# Antibody variants against a helical site on a DksA-type zinc finger protein

An arginine projects from a helix of the DksA-type zinc finger protein from Photobacterium, with a glutamate beside it and a methionine one turn away. This mix of charged and nonpolar side chains is the site for the antibody Fv examined here. All structures are modelled, and every effect on binding is a computed judgment of the interface, not a measurement.

Target sequence: MTTSDKLYDQLQQRLEQEHGMLSRELKHEMLLNTLVPSATAIENAELSELIVMAKSSFIPNLFDLAARMERVDAAVCSVKLGMYGLCVDCEEEIALEDLEQDPAQPRCSSCREHSRYHHDS

Starting design: VH: EVQLVQSGAEVKKPGASVKVSCKASGYNFKFQFMHWVRQAPGQGLEWIGNILPWSGFTTYRRKFQGRVTMTADTSTSTVYMELSSLRSEDTAVYYCAREDVKTDYIILDYWGQGTLVTVSS VL: DVQVTQSPSSLSASVGDRVTITCRSSQSALYSNGKNRLSWYLHKPGKAPQLLIYEASTRASGVPDRFSGSGSGTDFTLTISSLQPEDFATYYCQQDEEYIVTFGQGTKVEIK

Computed backbone of the complex, before any changes:
């Protein structure tokens, strides 16, 4: 029995579902707020470009949505690179309890404590 | 297995409101859009709108804007559609339908059994 | 807004017949990734609608091989290669544009 393997599979599935949902909502809300000129522009844009535009919009709901999208997208990328669950600062494993709370958690508890002096990110 | 179970038939007078429920099971309810579609007697399918339960984000067809309100209760995995200022032409079977999360397009892969709403004086 | 028109509005056919239904959209359903945002549904009175085809030509899970979809852009066809007794129903095509869903008027397939 490998309980951690099953939990990692579940976390990855949660990440992928959230990624799709956030992307769908982000694109729709950006169109409604006229941050892009058309549905075709949305279709042709890179997700990273949309995230930057939404965070720069000064529309609080869009900023929060884009910030979450950015964290989730980074976590999906880490899965593709075989690095999911590793702290971005120290490369130690992030506790499973922290990943169950937030599958997109980028840092271990130790690095969260010591990095609070850096940029708010 | 995915199931969408709707509330029972309703009989209403013109000018009243109706609230139809759709209880979902077998999937991660809060991260998938739920749609409402109706069919009046002798007519085709007519899309009303959708809601994402996670955020409460809604989109309505312009015809229904101002008369329809969709809400979601994630604790009961239930979506509600309320239609106000009812007219005889609102007599229809109302369906909830789940949007597939795996595509960038709107595909309605699972449907509720339907709720007959009859508006008569 | 997108207008989606089906043809014919109804037809009569016998079991074993080949049936074709067309769907025409006022706006291209072709997405930048080369996929068409066009789906087909089957609906029988007293039953929930059922997804048959998505992305113009991909059969949904459990849908028999006799159902096929074709077309691209603005013109699409649903074909039933050999009509079965359970296929007498109304068929709808569906497109979305700017997150608004539009169904065709429907094509009723009746027993002859």
């Amino acid at each position: 029995m490998t309980t951690s393997d099953k939990l990692y599979d579940q976390l990855q599935q949660r990440l992928e579902q959230e990624h799709g949902m956030l992307s769908r909502e982000l694109k729709h809300e950006m169109l409604l707020n006229t941050l892009v000129p058309s549905a075709t522009a949305i279709e042709n844009a890179e997700l990273s470009e949309l995230i930057v535009m939404a965070k720069s919009s000064f529309i609080p709901n869009l900023f929060d949505l884009a910030a979450r999208m950015e964290r989730v997208d980074a976590a999906v990328c880490s899965v593709k690179l075989g690095m999911y669950g590793l702290c971005v600062d120290c490369e130690e494993e992030i506790a499973l309890e922290d990943l169950e709370q937030d599958p997109a958690q980028p840092r271990c508890s130790s690095c969260r404590e010591h990095s609070r002096y850096h940029h708010d990110s | 297995e995915v199931q969408l179970v709707q509330s029972g038939a309703e009989v209403k007078k013109p000018g009243a409101s109706v609230k139809v429920s759709c209880k979902a099971s077998g999937y991660n309810f809060k991260f998938q859009f739920m749609h409402w579609v109706r069919q009046a007697p002798g007519q085709g399918l007519e899309w009303i709108g959708n809601i994402l339960p996670w955020s409460g984000f809604t989109t309505y067809r312009r015809k229904f804007q101002g008369r329809v309100t969709m809400t979601a209760d994630t604790s009961t995995s239930t979506v509600y559609m309320e239609l106000s200022s009812l007219r005889s032409e609102d007599t229809a079977v109302y369906y909830c339908a789940r949007e597939d999360v795996k595509t960038d397009y709107i595909i309605l892969d699972y449907w509720g059994q339907g709720t007959l709403v009859t508006v008569s004086s | 807004d997108v207008q989606v028109t089906q043809s014919p509005s109804s037809l009569s056919a016998s079991v074993g017949d080949r049936v074709t239904i067309t769907c025409r959209s006022s706006q291209s359903a072709l997405y930048s990734n080369g996929k068409n945002r066009l789906s087909w549904y089957l609906h029988k009175p007293g039953k929930a609608p059922q997804l048959l085809i998505y992305e113009a030509s991909t059969r949904a899970s459990g849908v028999p091989d006799r159902f096929s979809g074709s077309g691209s852009g603005t013109d699409f066809t649903l074909t039933i290669s050999s009509l079965q007794p359970e296929d007498f129903a109304t068929y709808y095509c569906q497109q979305d544009e700017e997150y608004i869903v539009t169904f065709g008027q429907g094509t009723k397939v009746e027993i002859k």

HC and LC mark the antibody's heavy and light chains, each numbered sequentially, and unmarked residues belong to the target. Each step makes replacements in the working design, the best variant so far, and is compared with it.

## The loops around Arg24

Step 1 combines HC Trp54Ala with LC Tyr99Phe. The tryptophan, in CDR-H2, rests on Leu22 and Leu65, while the tyrosine, in CDR-L3, lies along Arg24, Lys27 and His28. The variant is predicted to bind worse and is set aside. It cannot be placed reliably on the target, and either the lost indole ring or the lost hydroxyl could be responsible.

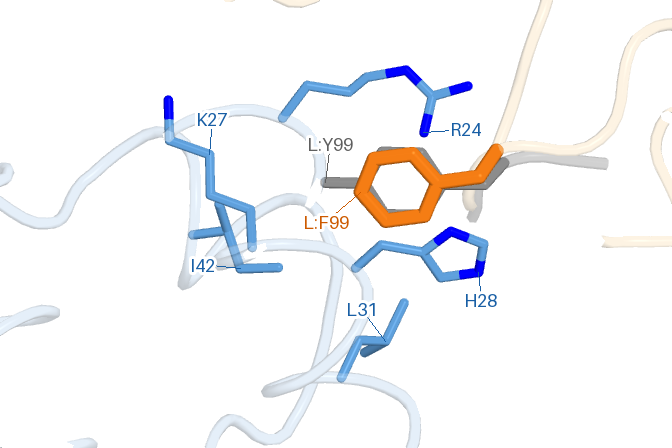
LC Tyr99Phe near Arg24, Lys27 and His28, with the old side chain in gray, the new one in orange and target residues in blue. Throughout, dashed lines are the polar contacts of just the one model drawn; some don't hold up in repeat predictions, and the text doesn't count them.

Step 2 makes HC Glu99Gly in CDR-H3, where the glutamate lies against Arg24 and forms a salt bridge with it. Predicted affinity is far lower, so the glutamate stays. No dependable binding mode emerges. Glycine probably deprives Arg24 of its charge partner and may also loosen the loop.

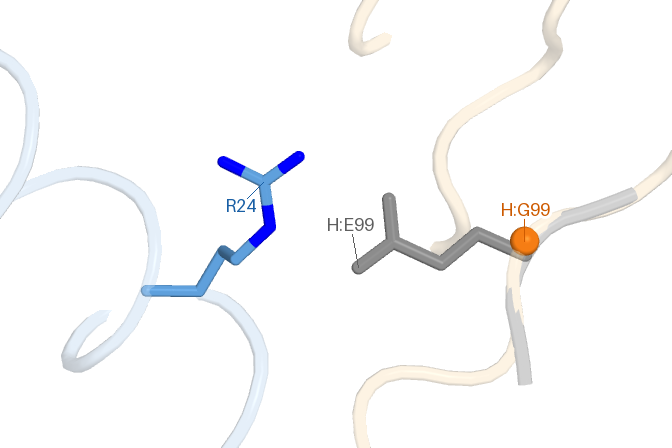
HC Glu99Gly beside Arg24, with the variant overlaid on the earlier design's pose.

Step 3 brings together HC Leu52Met, HC Val101Leu and LC Glu97Ile. The original leucine contacts Glu25, the valine contacts Gln17, and the glutamate only grazes Ala39. This combination is predicted to improve binding and becomes the working design.

HC Met52 now meets Met21, and HC Leu101 spans Gln17, Gly20 and Met21, while LC Ile97 makes no lasting contact. Elsewhere, HC Thr59 gains hydrogen bonding to His28 and LC Ser32 to Glu43, but HC Asn28 and HC Gln32 lose touch with Gln17. Better nonpolar cover for Met21 is a plausible reason, although no single replacement can be credited.

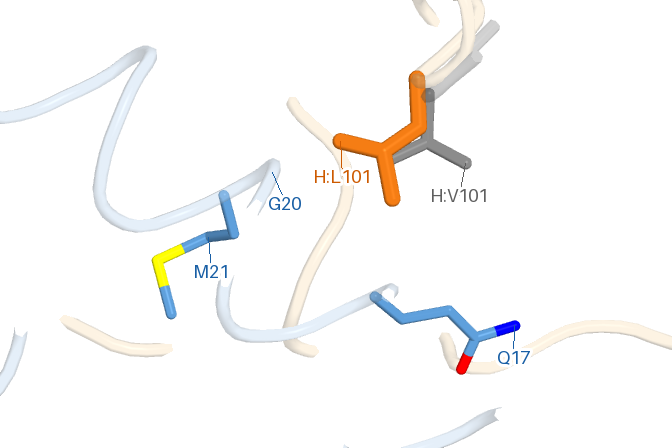
HC Val101Leu with Gln17, Gly20 and Met21.

Step 4 tests LC Tyr99Phe alone, at a ring that now touches Arg24, Lys27, His28 and Leu31. Computed binding goes down, and the tyrosine is retained. Phenylalanine keeps the same neighbours, though HC Leu101 slips away from Gly20. The hydroxyl may suit these largely polar surroundings, but the contacts do not clearly explain the loss.

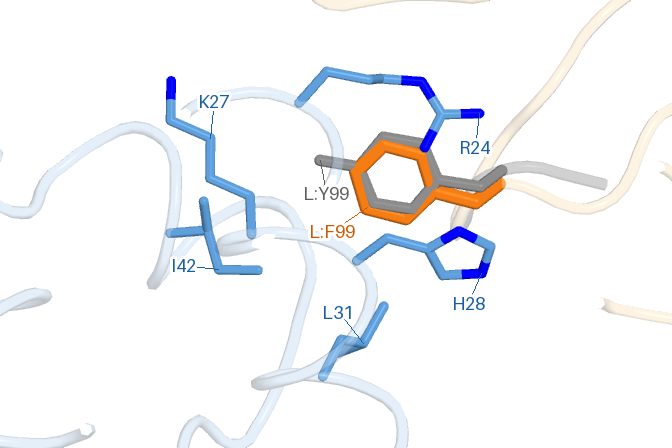
LC Tyr99Phe among Arg24, Lys27, His28 and Leu31.

## CDR-H1 and CDR-H2 around Met21

Step 5 pairs HC Trp54Glu with HC Phe57Ser. The tryptophan covers Met21, Leu22 and Leu65, and the phenylalanine lies across Glu25, His28, Glu29 and Leu32. The variant is expected to be a much weaker binder and is dropped. Its position on the target is uncertain. Removing both rings probably sacrifices buried surface, and the added negative charge may sit poorly near the target's glutamates.

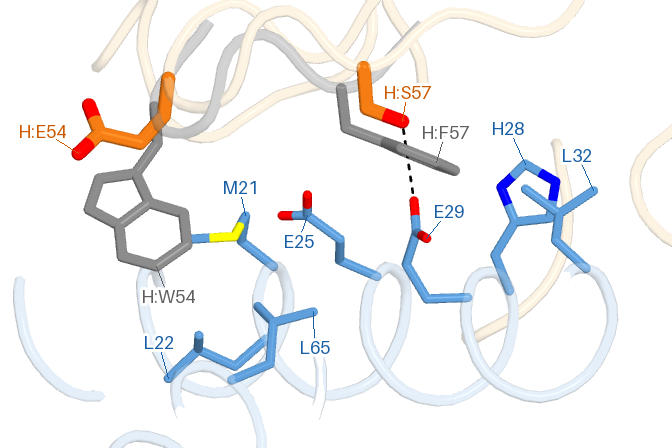
HC Trp54Glu and HC Phe57Ser with Met21, Leu22, Glu25, His28, Glu29, Leu32 and Leu65.

Step 6 makes HC Met52Asn, replacing a side chain that leans on Met21. Predicted affinity is higher, and the asparagine is carried forward. It keeps the Met21 contact and adds a hydrogen bond to Glu25. HC Phe33 also reaches Glu25, HC Leu101 trades Gln17 and Gly20 for Arg24, and HC Thr59 loses its hydrogen bond to His28. A short amide seems to suit this boundary, where it can touch the methionine while donating a hydrogen bond to the carboxylate.

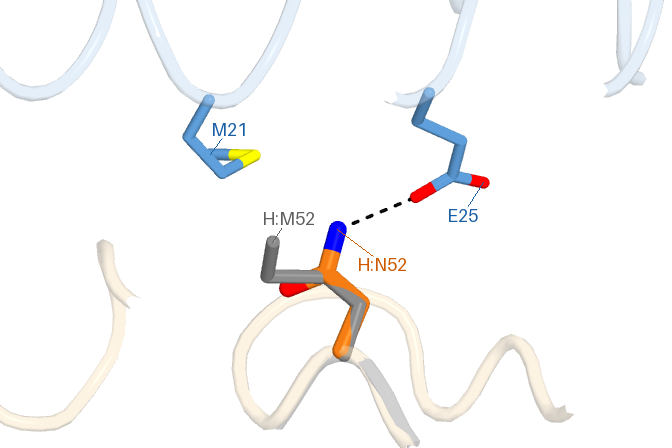
HC Met52Asn beside Met21 and Glu25.

Step 7 combines HC Gln32Phe with LC Ile97Glu, a return to the starting LC residue. Neither outgoing side chain has a consistent contact with the target. The pair is predicted to bind better and enters the working design. HC Phe32 settles against Gln17, LC Glu97 finds no regular partner, and HC Leu101 leaves Arg24. The new ring contact is the more visible explanation, but the restored glutamate may also contribute.

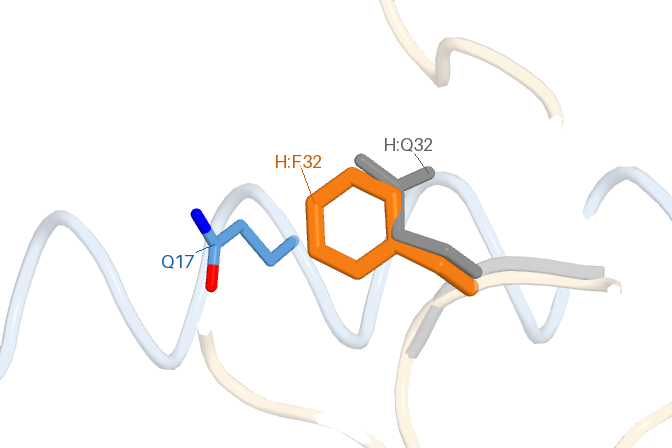
HC Gln32Phe next to Gln17.

Step 8 makes HC Phe32Leu and HC Trp54Phe, replacing the ring on Gln17 and the ring on Met21, Leu22 and Leu65. Together they are predicted to impair binding, and neither is kept. HC Leu32 no longer holds Gln17, and HC Phe54 reaches only Met21. Reduced packing at either position could account for the decline.

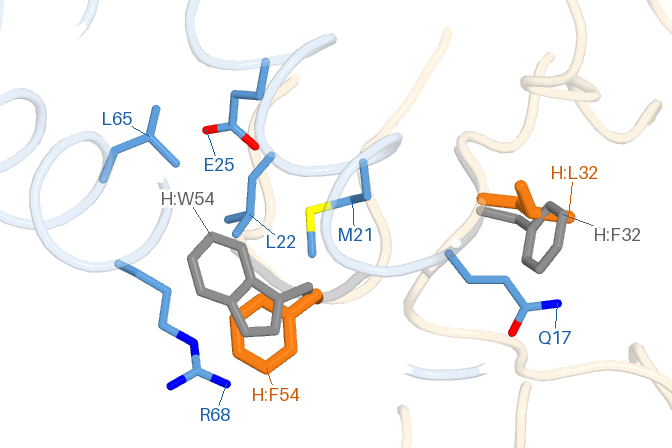
HC Phe32Leu and HC Trp54Phe with Gln17, Met21, Leu22 and Leu65.

## The light-chain contacts and neighbouring heavy-chain loops

Step 9 introduces LC Tyr99Asp where the tyrosine lies against Arg24, Lys27, His28 and Leu31. Computed binding falls sharply, leaving the working design as it was. The modelled complex has no reliable arrangement. Although a negative charge might seem suited to these basic neighbours, aspartate probably lacks the reach and broad surface of the ring.

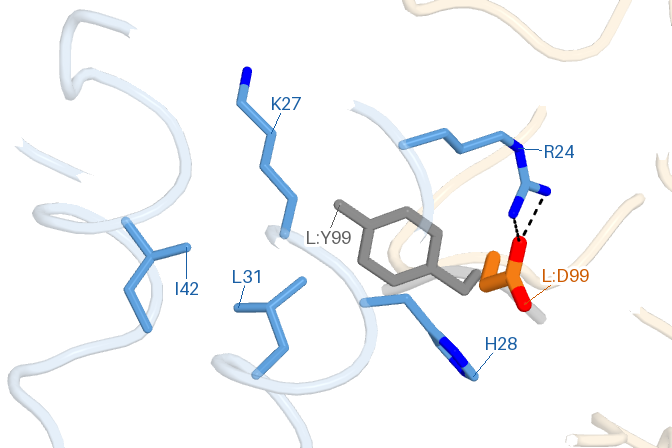
LC Tyr99Asp with Arg24, Lys27, His28 and Leu31.

Step 10 couples HC Trp54Leu, over Met21, Leu22 and Leu65, with LC Tyr31Asp, at a ring that touches Glu43. Predicted affinity is essentially unchanged, and the variant is not adopted. HC Leu54 only brushes Met21, and LC Asp31 puts a negative charge near Glu43. Both changes look unfavourable, so the contacts do not explain the result. It does suggest that the tryptophan is not indispensable.

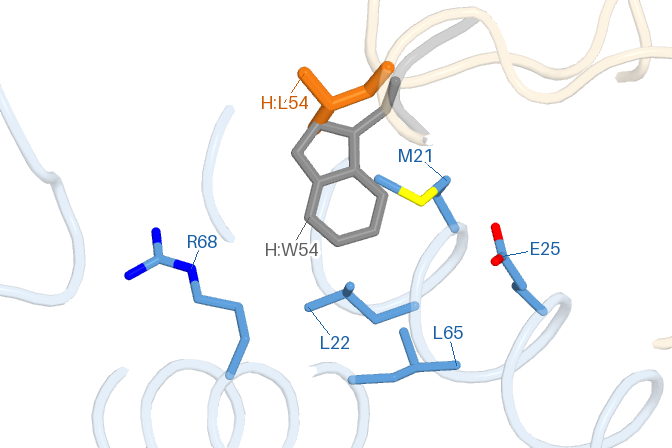
HC Trp54Leu near Met21, Leu22 and Leu65.

Step 11 makes HC Asn50Ser, at a residue in marginal contact with Arg24. The variant is predicted to bind about as well, and the asparagine remains. Serine is similarly peripheral, which may explain the tolerance. The salt bridge from LC Arg37 to Glu43 disappears without evident cost.

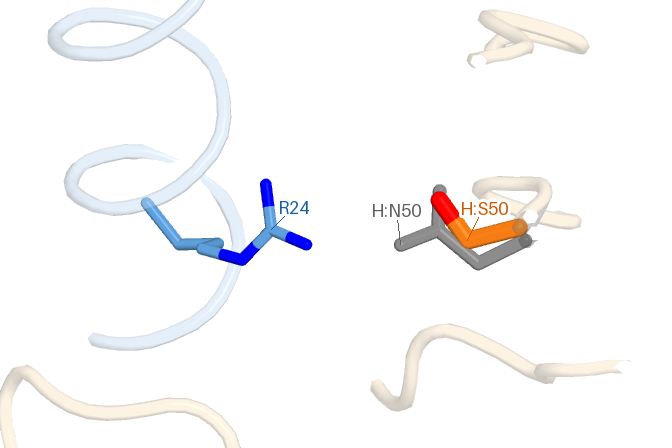
HC Asn50Ser near Arg24.

Step 12 combines HC Phe31Lys, LC Ser32Arg and LC Tyr99Ser. The phenylalanine covers Arg14, Gln17, Glu18 and Met21, the serine is linked to Glu43 by backbone hydrogen bonding, and the tyrosine contacts Arg24, Lys27, His28 and Leu31. Predicted affinity is much lower, and none is kept. The pose is too uncertain to assign new contacts. Losing aromatic surface on both chains is a likely cause, and the bulky new arginine may also disturb CDR-L1.

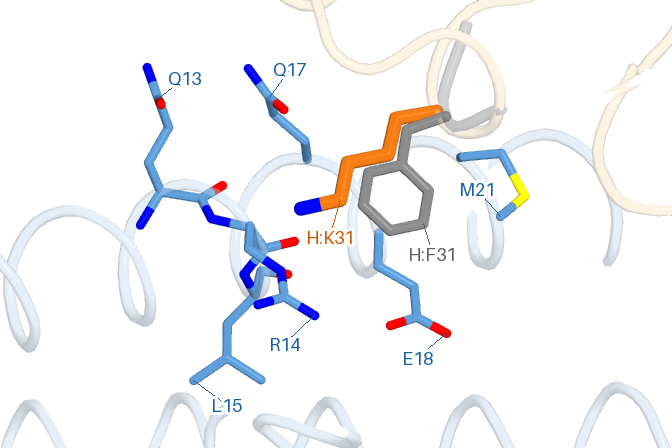
HC Phe31Lys, overlaid on the earlier design's pose, with Arg14, Gln17, Glu18 and Met21.

Step 13 reverses a charge with LC Glu98Arg, where the glutamate rests against Leu31. The variant is expected to be a weaker binder, so the glutamate is retained. Arginine only skims His28, Leu31 and Ala39, and LC Ser32 loses a backbone hydrogen bond to Glu43. The longer, positive side chain may fit less closely and shift the adjacent loop.

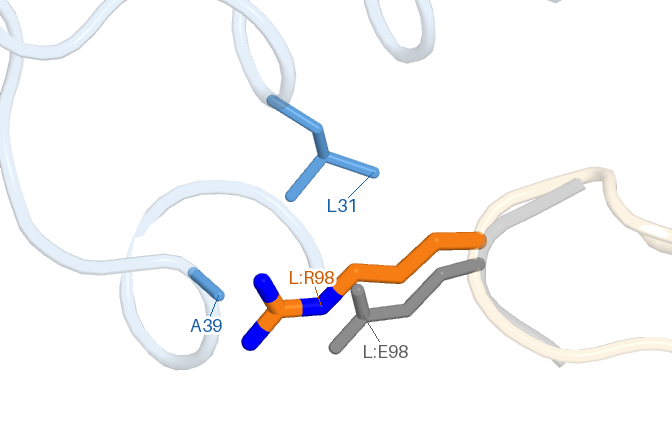
LC Glu98Arg with Leu31 and Ala39.

Step 14 makes HC Phe31Ala and HC Phe32Asn. The first ring contacts Arg14, Gln17, Glu18 and Met21, and the second contacts Gln17. Computed binding drops steeply, and both rings stay. No trustworthy placement is found, plausibly because the smaller side chains leave CDR-H1 little to lay against the helix. Their separate effects are unresolved.

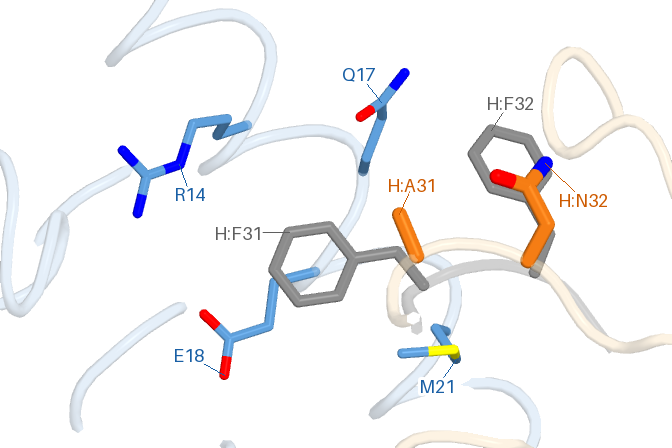
HC Phe31Ala and HC Phe32Asn with Arg14, Gln17, Glu18 and Met21.

## The whole interface

The best design overall is the one from step 7, which differs from the start by HC Gln32Phe, HC Leu52Asn and HC Val101Leu. It is predicted to bind far better than the starting design, and its interface is modelled with confidence.

Final design: VH: EVQLVQSGAEVKKPGASVKVSCKASGYNFKFFFMHWVRQAPGQGLEWIGNINPWSGFTTYRRKFQGRVTMTADTSTSTVYMELSSLRSEDTAVYYCAREDLKTDYIILDYWGQGTLVTVSS VL: DVQVTQSPSSLSASVGDRVTITCRSSQSALYSNGKNRLSWYLHKPGKAPQLLIYEASTRASGVPDRFSGSGSGTDFTLTISSLQPEDFATYYCQQDEEYIVTFGQGTKVEIK

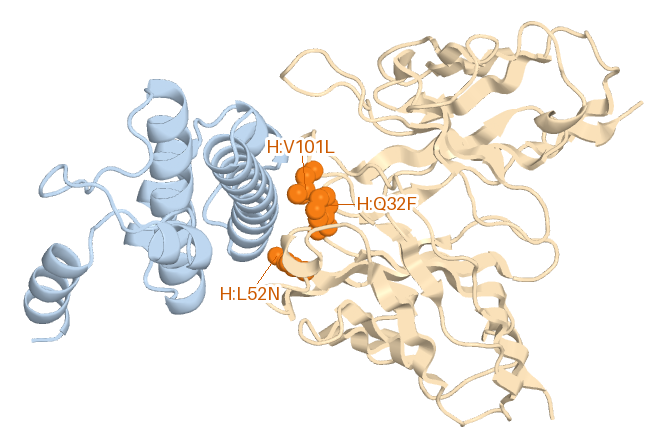
The final complex, with the target in pale blue, the antibody in pale orange and side chains that differ from the start as orange spheres.

At the centre of the site, the predictions favor an acidic partner for Arg24 at HC Glu99 and a hydroxyl-bearing ring at LC Tyr99. They prefer the small amide of HC Asn52 to methionine between Met21 and Glu25, and LC Glu98 to arginine beside Leu31. Single replacements support each of these choices.

Evidence from combined replacements is less specific. It favors aromatic side chains at HC Phe31 and HC Phe32 around Gln17, nonpolar bulk at HC Leu101 near Met21, and the ring of HC Phe57 across His28 and Leu32. HC Trp54 covers Leu22 and Leu65, although leucine is tolerated there in one pairing. The changes to avoid are removing the charge partner of Arg24, reversing the charge of LC Glu98, and broadly trading the rings along this helix for small or charged side chains, even where the new charge looks complementary.